The target is a putative beta-lactamase-inhibitor-like, PepSY-like protein from Parafilimonas, possibly a single domain of it. Its site lies mainly along the C-terminal strand and takes in neighboring strands and loops.

Target sequence: MAKAQLGKIPAAVTDAFAARYPHATHVEWHDKLHNYVAHFKLNSCIIMASFSSKGEWQGSERELEFSQLPGEVKDGFSKSKYAGREKKAAFEVQELGKPLRYRINVQKSGIQKKNLYFDVNGRLLKESITL

Starting design, an 86-residue minibinder: QPIELEQNPEYEEVSVIYEDKNGKERKIPFSEFLDMGENSDDKEAARNAKLIKKVVKEAKKKGKSLMDVFERYSEKLVFIFKKVLQ

Predicted starting complex, target first:
Amino acid sequence: MAKAQLGKIPAAVTDAFAARYPHATHVEWHDKLHNYVAHFKLNSCIIMASFSSKGEWQGSERELEFSQLPGEVKDGFSKSKYAGREKKAAFEVQELGKPLRYRINVQKSGIQKKNLYFDVNGRLLKESITL
Amino acid sequence: QPIELEQNPEYEEVSVIYEDKNGKERKIPFSEFLDMGENSDDKEAARNAKLIKKVVKEAKKKGKSLMDVFERYSEKLVFIFKKVLQ
């Protein structure tokens, strides 16, 4: 999906974004057809935040260095069968109404990517592969 | 269009997550996805779905992770997707 034009993002969404993330820069909108996702920088962090078409915040992900992951999450990853994969990215994941979680993106040599989701105690909650 | 295959270790359920023709996110059981492939008018999609059903059954019988199957058969899975859910 190409980026949505700015004139097609509902005002409710852009107003909610501006209220929640004052001073955000490098804002890029993605129309996911079930929600709207802003990719942006704030306080030197790369953040992705999701909103319903009515402007309801649904959650966010903040990119982390691997050193910034909680120790228990690093431990949980190291005990997983994916510990030997190339670590591509890590994220702090906040979803509305849910505890803080962490996503580690790994890649097998080539084109396949996997997302591993951990709770704060390092328990693997789910995993997916994007093809 | 990318597709996502999600497995929750607590429930061992596998779902296919994709964007439908109207651009809406959908989530269906992996078994349903393979049934659609097997019943497809496209002979290659049907052949791929039958193969993957056999491989999944064997992997489950041996207690092996289905993620390895999804990685190995990713091109065939994408082919089935394009024929039955595009």
């Amino acid at each position: 999906m190409a980026k949505a034009q700015l004139g097609k993002i509902p005002a409710a969404v852009t107003d909610a974004f501006a209220a929640r993330y004052p001073h955000a820069t490098h804002v890029e909108w993605h129309d996911k057809l079930h929600n709207y996702v802003a990719h942006f920088k704030l306080n030197s962090c790369i953040i992705m935040a999701s909103f319903s078409s009515k402007g309801e915040w649904q959650g966010s992900e903040r990119e982390l260095e691997f050193s910034q992951l909680p120790g228990e999450v690093k431990d949980g990853f190291s005990k997983s069968k994916y510990a030997g994969r190339e670590k591509k990215a890590a994220f702090e994941v906040q979803e509305l109404g849910k505890p803080l979680r962490y996503r580690i993106n790994v890649q097998k040599s080539g084109i396949q990517k996997k997302n591993l989701y951990f709770d704060v105690n390092g328990r693997l909650l789910k995993e997916s592969i994007t093809l | 269009q990318p597709i996502e295959l999600e497995q929750n270790p607590e429930y061992e359920e596998v779902s296919v997550i994709y964007e439908d023709k109207n651009g809406k996110e959908r989530k269906i059981p992996f078994s349903e996805f393979l049934d659609m492939g097997e019943n497809s008018d496209d002979k290659e999609a049907a052949r791929n779905a039958k193969l993957i059903k056999k491989v999944v059954k064997e992997a489950k019988k041996k207690g092996k992770s289905l993620m390895d199957v999804f990685e190995r058969y990713s091109e065939k899975l994408v082919f089935i997707f394009k024929k039955v859910l595009q």

Every structure and outcome here reflects a computer's prediction of the interface, and none was measured in a laboratory.

At the start, the binder's first strand paired with the target's last, while its third helix lay against the target's Ile129, Leu131 and nearby basic residues. Each trial mutated the running best, initially this starting design.

Trial 1 changed Gln7 to Asn, Glu10 to Ser and Glu71 to Asn. Gln7 had shared a backbone hydrogen bond with the target's Glu127, and Glu10 a salt bridge with its Arg123. Glu71, on the third helix, had formed salt bridges with the target's Arg85, Lys108 and Lys114 and touched its Gln112 and Ile129. The combination was predicted to be harmful. No reliable pose emerged, perhaps because negative charge had been removed opposite basic residues.

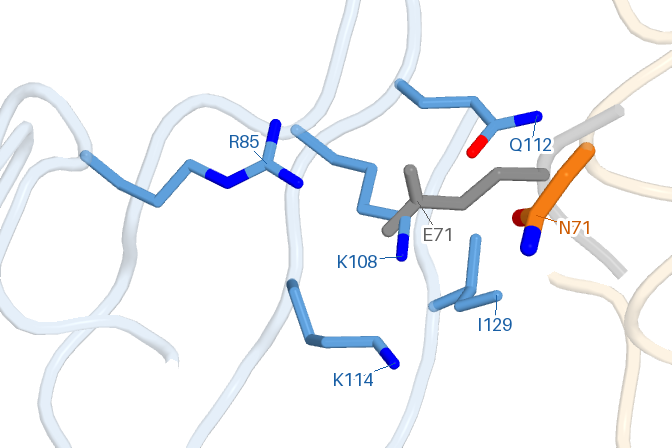
Glu71 to Asn, with the old side chain in gray, the new one in orange, and the target's Arg85, Lys108, Gln112, Lys114 and Ile129 in blue. Here and below, any dashes link polar atoms that lie close in one sampled model; the text goes by what most predictions agree on, which may be fewer bonds.

Trial 2 changed Glu19 to Leu and Glu71 to Tyr. Glu19, in the second strand, had no consistent partner, whereas Glu71 held the basic cluster. This variant came out behind in the prediction, and its placement was uncertain. An uncharged ring cannot replace salt bridges, making Tyr71 the likelier cause.

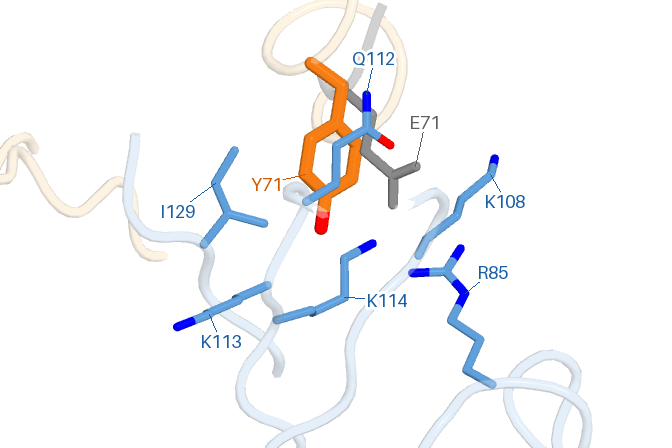
Glu71 to Tyr beside the target's Arg85, Lys108 and Lys114.

Trial 3 changed Gly23 to Tyr and Ser74 to Gln. Gly23, in the third strand, had grazed the target's Leu33. Ser74, on the third helix, had hydrogen-bonded to the target's Gln112 and rested against its Leu131. The pair was computed to be unfavorable. The binder found no dependable position, and either larger side chain might have caused crowding.

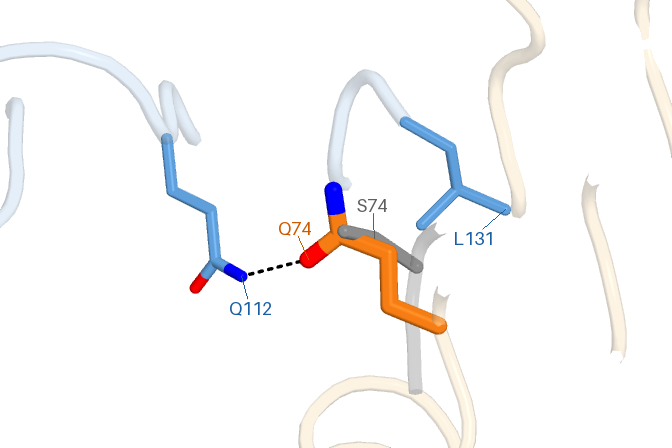
Ser74 to Gln near the target's Gln112 and Leu131.

Trial 4 changed Leu5 to Trp and Glu6 to Asn, both in the first strand. Leu5 had met the target's Ile129 through both backbone and side chain. Glu6 had formed a salt bridge with the target's Lys126 and lain against its Ser128. These mutations were predicted to be damaging, leaving the complex poorly defined. The bulky indole, the lost charge or both may have unsettled the pairing.

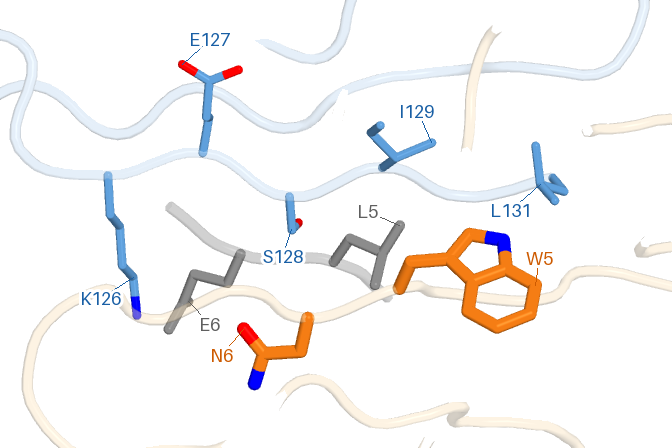
Leu5 to Trp and Glu6 to Asn along the target's Lys126 to Ile129.

Trial 5 changed Leu5 to Arg and Gln7 to Leu, at positions whose backbones bonded to the target's Ile129 and Glu127. The prediction put this variant behind, with no trustworthy pose. Arginine plausibly suited the hydrophobic surroundings of Ile129 poorly.

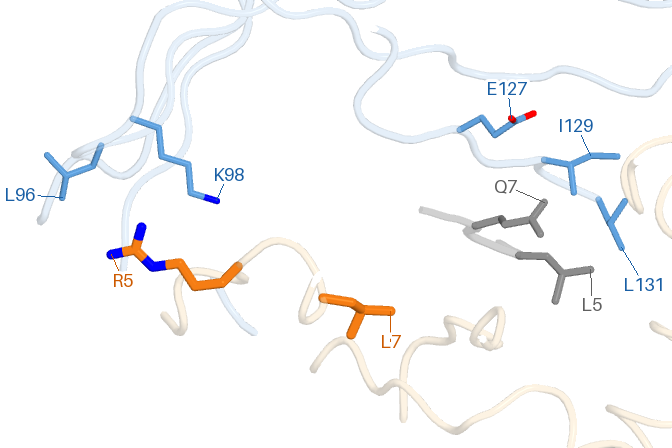
Leu5 to Arg and Gln7 to Leu, laid onto the earlier design's pose, near the target's Glu127, Ile129 and Leu131.

Trial 6 changed Leu5 to Ile and Gln7 to Leu in the paired strand, and Glu71 to Asp opposite the basic cluster. The set was predicted to be harmless but no improvement, so the starting design stayed. The backbone bonds survived, and Ile5 now leaned on the target's Leu131. The shorter Asp71 kept a salt bridge only to the target's Lys108 and hydrogen-bonded to its Gln112. The binder's Phe70 lost the target's Ile129, while the binder's Glu19 gained a salt bridge to the target's Lys32, so gains may have offset losses. Leu7 being tolerated here pointed to Arg5 as the problem in trial 5.

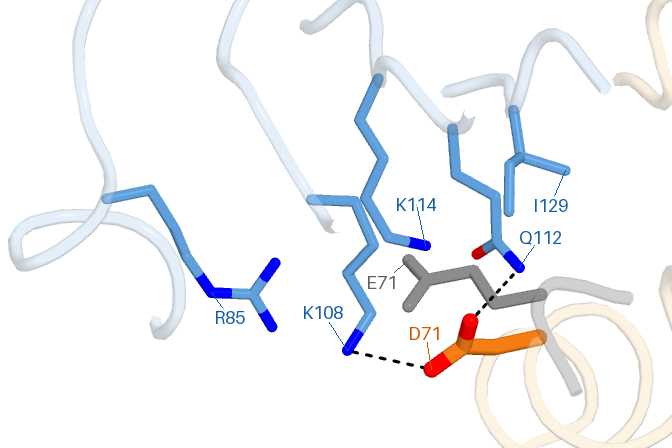
Glu71 to Asp beside the target's Arg85, Lys108, Gln112 and Lys114.

Trial 7 changed Ile3 to Phe and Asn8 to Asp, both in the first strand. Ile3 had held the target's Leu131 by backbone bonding and packing, while Asn8 had only brushed its Leu125 and Lys126. The pair was predicted to be helpful and became the running best. Phe3 kept the hold on Leu131, although the binder's Val78 lost touch with it, and Asp8 settled against Lys126. A broader hydrophobic face or an acid beside a lysine could each explain the gain.

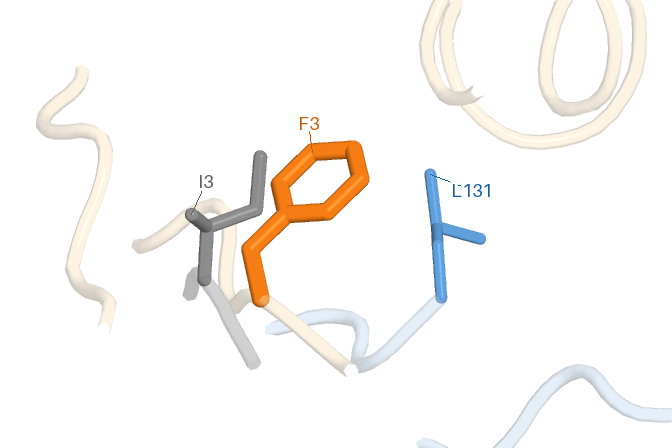
Ile3 to Phe next to the target's Leu131.

Trial 8 changed Pro2 to Ile and Glu71 to His. Pro2, just before the first strand, had hardly reached the target's Thr130 and Leu131, while Glu71 still bridged the basic cluster. The result was computed to be strongly unfavorable, and no convincing complex formed. Histidine, being mostly neutral, probably could not stand in for the carboxylate.

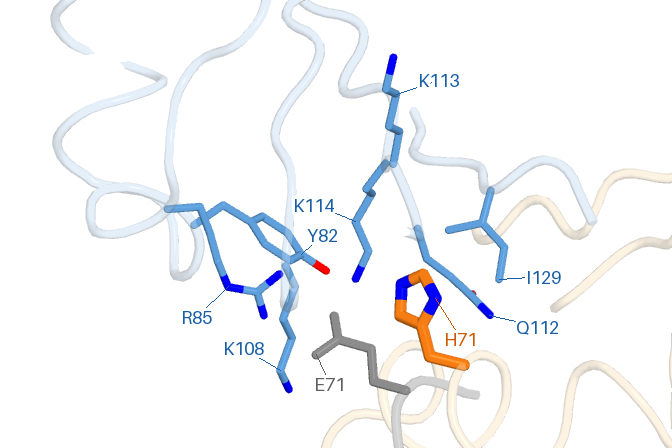
Glu71 to His among the target's Tyr82, Arg85, Lys108 and Lys114.

Trial 9 changed Glu10 to Phe and Ser74 to Arg. In the running best, the loop residue Glu10 had no lasting contact, and Ser74 still touched the target's Gln112 and Leu131. The variant came out far behind in the prediction, its pose unresolved. A long, positive side chain at 74 may have been both crowded and repelled by nearby target lysines.

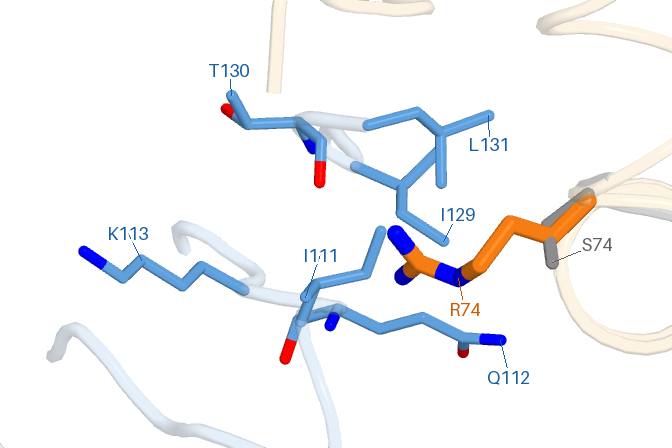
Ser74 to Arg, laid onto the earlier design's pose, near the target's Gln112, Lys113 and Leu131.

Trial 10 changed Phe3 to Glu and Ser74 to Trp, both residues having rested against the target's Leu131. This was predicted to be severely damaging, and the binder could not be placed reliably. Charge on one side of that leucine and bulk on another were both plausible causes.

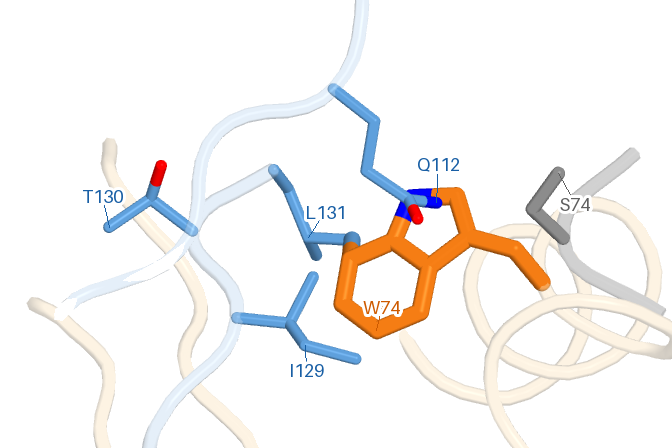
Ser74 to Trp near the target's Gln112, Ile129 and Leu131.

Trial 11 changed Leu5 to Ile and Gln7 to Val, the backbone partners of the target's Ile129 and Glu127. The prediction put this pair ahead, making it the running best. The backbone bonds persisted, but Ile5 lacked the leucine's packing against Ile129, so contacts did not explain the gain. Beta-branched side chains favor an extended backbone and may have steadied the strand.

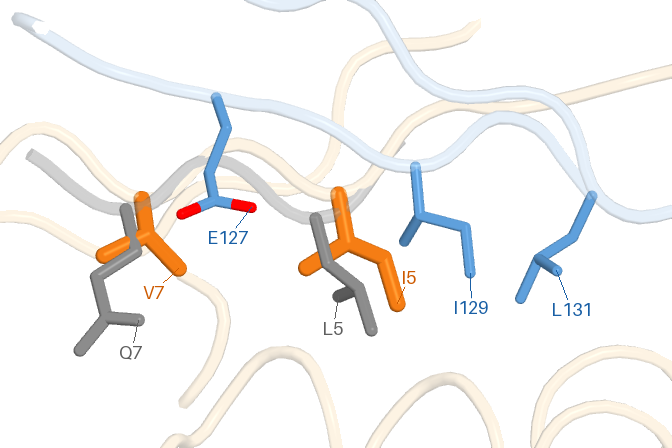
Leu5 to Ile and Gln7 to Val opposite the target's Glu127, Ile129 and Leu131.

Trial 12 changed Glu4 to Thr and Glu71 to Asp. Glu4, in the first strand, had hydrogen-bonded to the target's Asn115 and Ser128, and Glu71 had spanned the basic cluster. The mutations were computed to be unfavorable. Thr4 bonded to the target's Thr130 instead, and Asp71 bonded to its Gln112 but kept a salt bridge only to its Lys114. As in trial 6, aspartate seemed too short to span the cluster. Since that earlier variant held level, Thr4 may have shared the cost here.

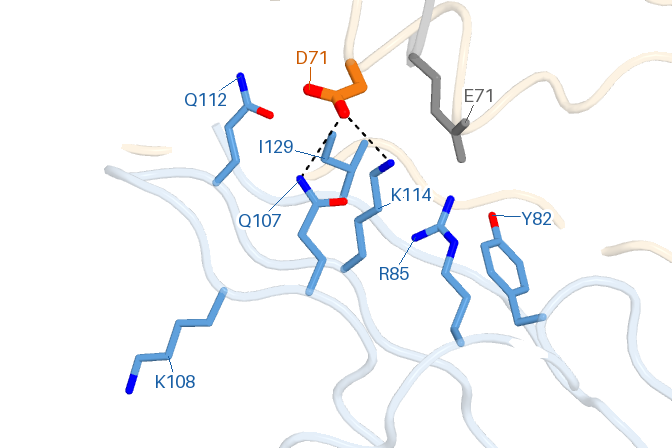
Glu71 to Asp facing the target's Arg85, Lys108, Gln112 and Lys114.

Trial 13 changed Glu6 to Asp and Phe70 to Leu. Glu6 had touched the target's Lys126 and Ser128, and Phe70, on the third helix, its Ile129. Together they were predicted to be harmful. Asp6 kept Ser128 but lost the Lys126 salt bridge, and although Leu70 still reached Ile129, the binder's Glu71 no longer did. Shorter reach at either position could have been responsible.

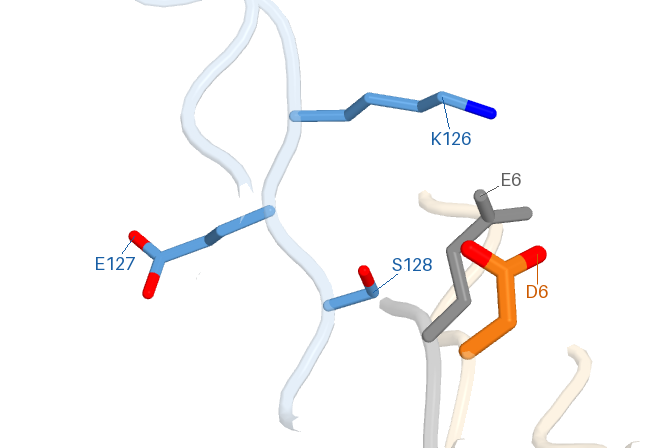
Glu6 to Asp beside the target's Lys126, Glu127 and Ser128.

Trial 14 changed Pro9 to Asp, Lys24 to Arg and Ser74 to Asp. Pro9, just past the first strand, had lain against the target's Lys126. Lys24, in the third strand, had skimmed the target's Asp31 to Leu33, and Ser74 had touched its Gln112 and Leu131. The set was predicted to be advantageous and became the running best. Asp9 made a backbone hydrogen bond to the target's Leu125, and the binder's Glu10 gained packing there and a salt bridge to the target's Arg101. Arg24 stayed peripheral, Asp74 kept only Leu131, and the binder's Glu4 stopped packing against the target's Ser128. Proline lacks a backbone NH, so replacing it may have extended the pairing, though no trial isolated this mutation.

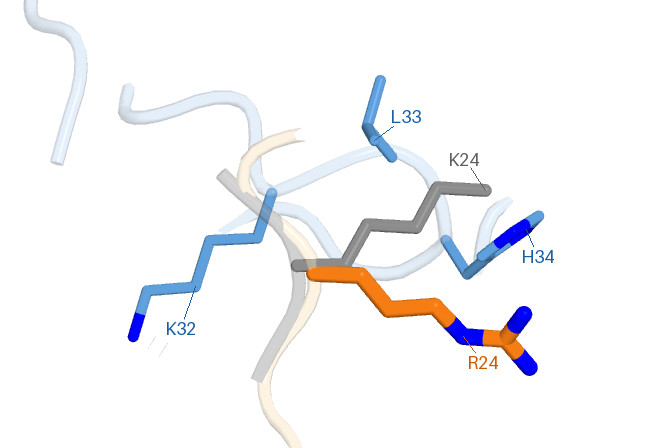
Lys24 to Arg, with the old binder laid onto the new pose, near the target's Lys32, Leu33 and His34.

Trial 15 changed Ile5 to Val, Asp8 to Met and Leu77 to Glu. Ile5 had paired with the target's Ile129, Asp8 had touched its Lys126, and Leu77, on the third helix, had covered its Leu131. The variant came out well behind in the prediction, without a credible pose. Burying an acid against Leu131 seemed a likely cause, though the other mutations may have contributed.

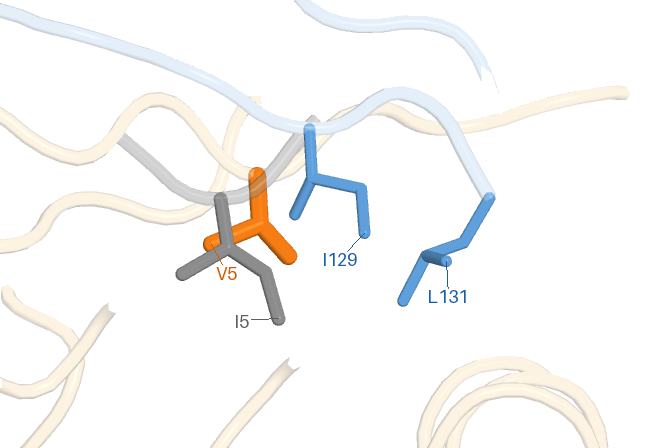
Ile5 to Val, laid onto the earlier design's pose, near the target's Ile129 and Leu131.

Trial 16 changed Asp9 to Trp, Glu25 to Trp and Glu71 to Tyr. Asp9 had bonded to the backbone of the target's Leu125, Glu25 in the third strand had grazed the target's Lys32, and Glu71 had engaged the basic cluster. The set was computed to be highly unfavorable, and the arrangement became uncertain. Replacing acids with large aromatics probably cost charge complementarity, as suspected in trial 2.

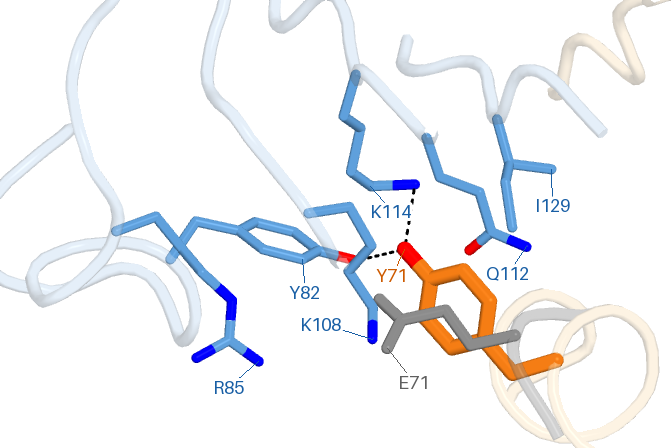
Glu71 to Tyr among the target's Tyr82, Arg85, Lys108 and Lys114.

The overall best was the design from trial 14, carrying Phe3, Ile5, Val7, Asp8, Asp9, Arg24 and Asp74. It came out far ahead of the start in the prediction, with a confidently modelled interface.

Final design: QPFEIEVDDEYEEVSVIYEDKNGRERKIPFSEFLDMGENSDDKEAARNAKLIKKVVKEAKKKGKSLMDVFERYDEKLVFIFKKVLQ

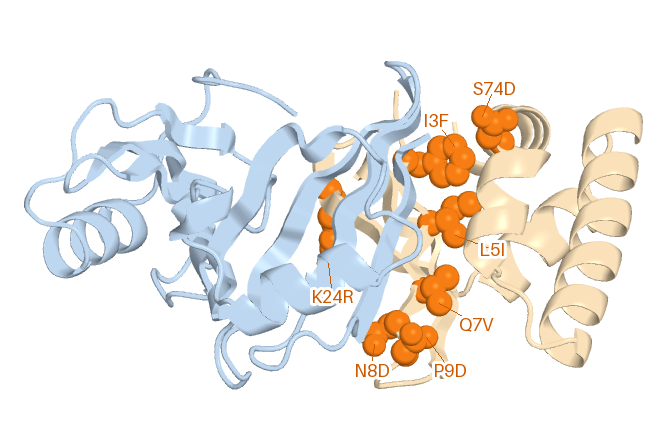
The whole final complex, with the target in pale blue, the binder in pale orange and the side chains that differ from the start as orange spheres.

For this target, the predictions favored a binder whose positions 3, 5, 7 and 9 paired through their backbones with the target's Leu131, Ile129, Glu127 and Leu125. The preferred design had an aromatic at 3, beta-branched residues at 5 and 7, and aspartate rather than proline at 9. Its hydrophobic Phe3, Met67 and Leu77 covered the target's Ile129 and Leu131. Acids suited the basic surroundings: the binder's Glu6 and Asp8 met the target's Lys126, Glu10 its Arg101, Asp68 its Lys81, and Glu71 its Arg85, Lys108 and Lys114. At 6 and 71, glutamate reached partners that aspartate missed.

Although every mutation was tested in combination, the predictions argued against an uncharged residue at 71, anything as large as glutamine at 74, tryptophan or arginine at 5, and acids at 3 or 77.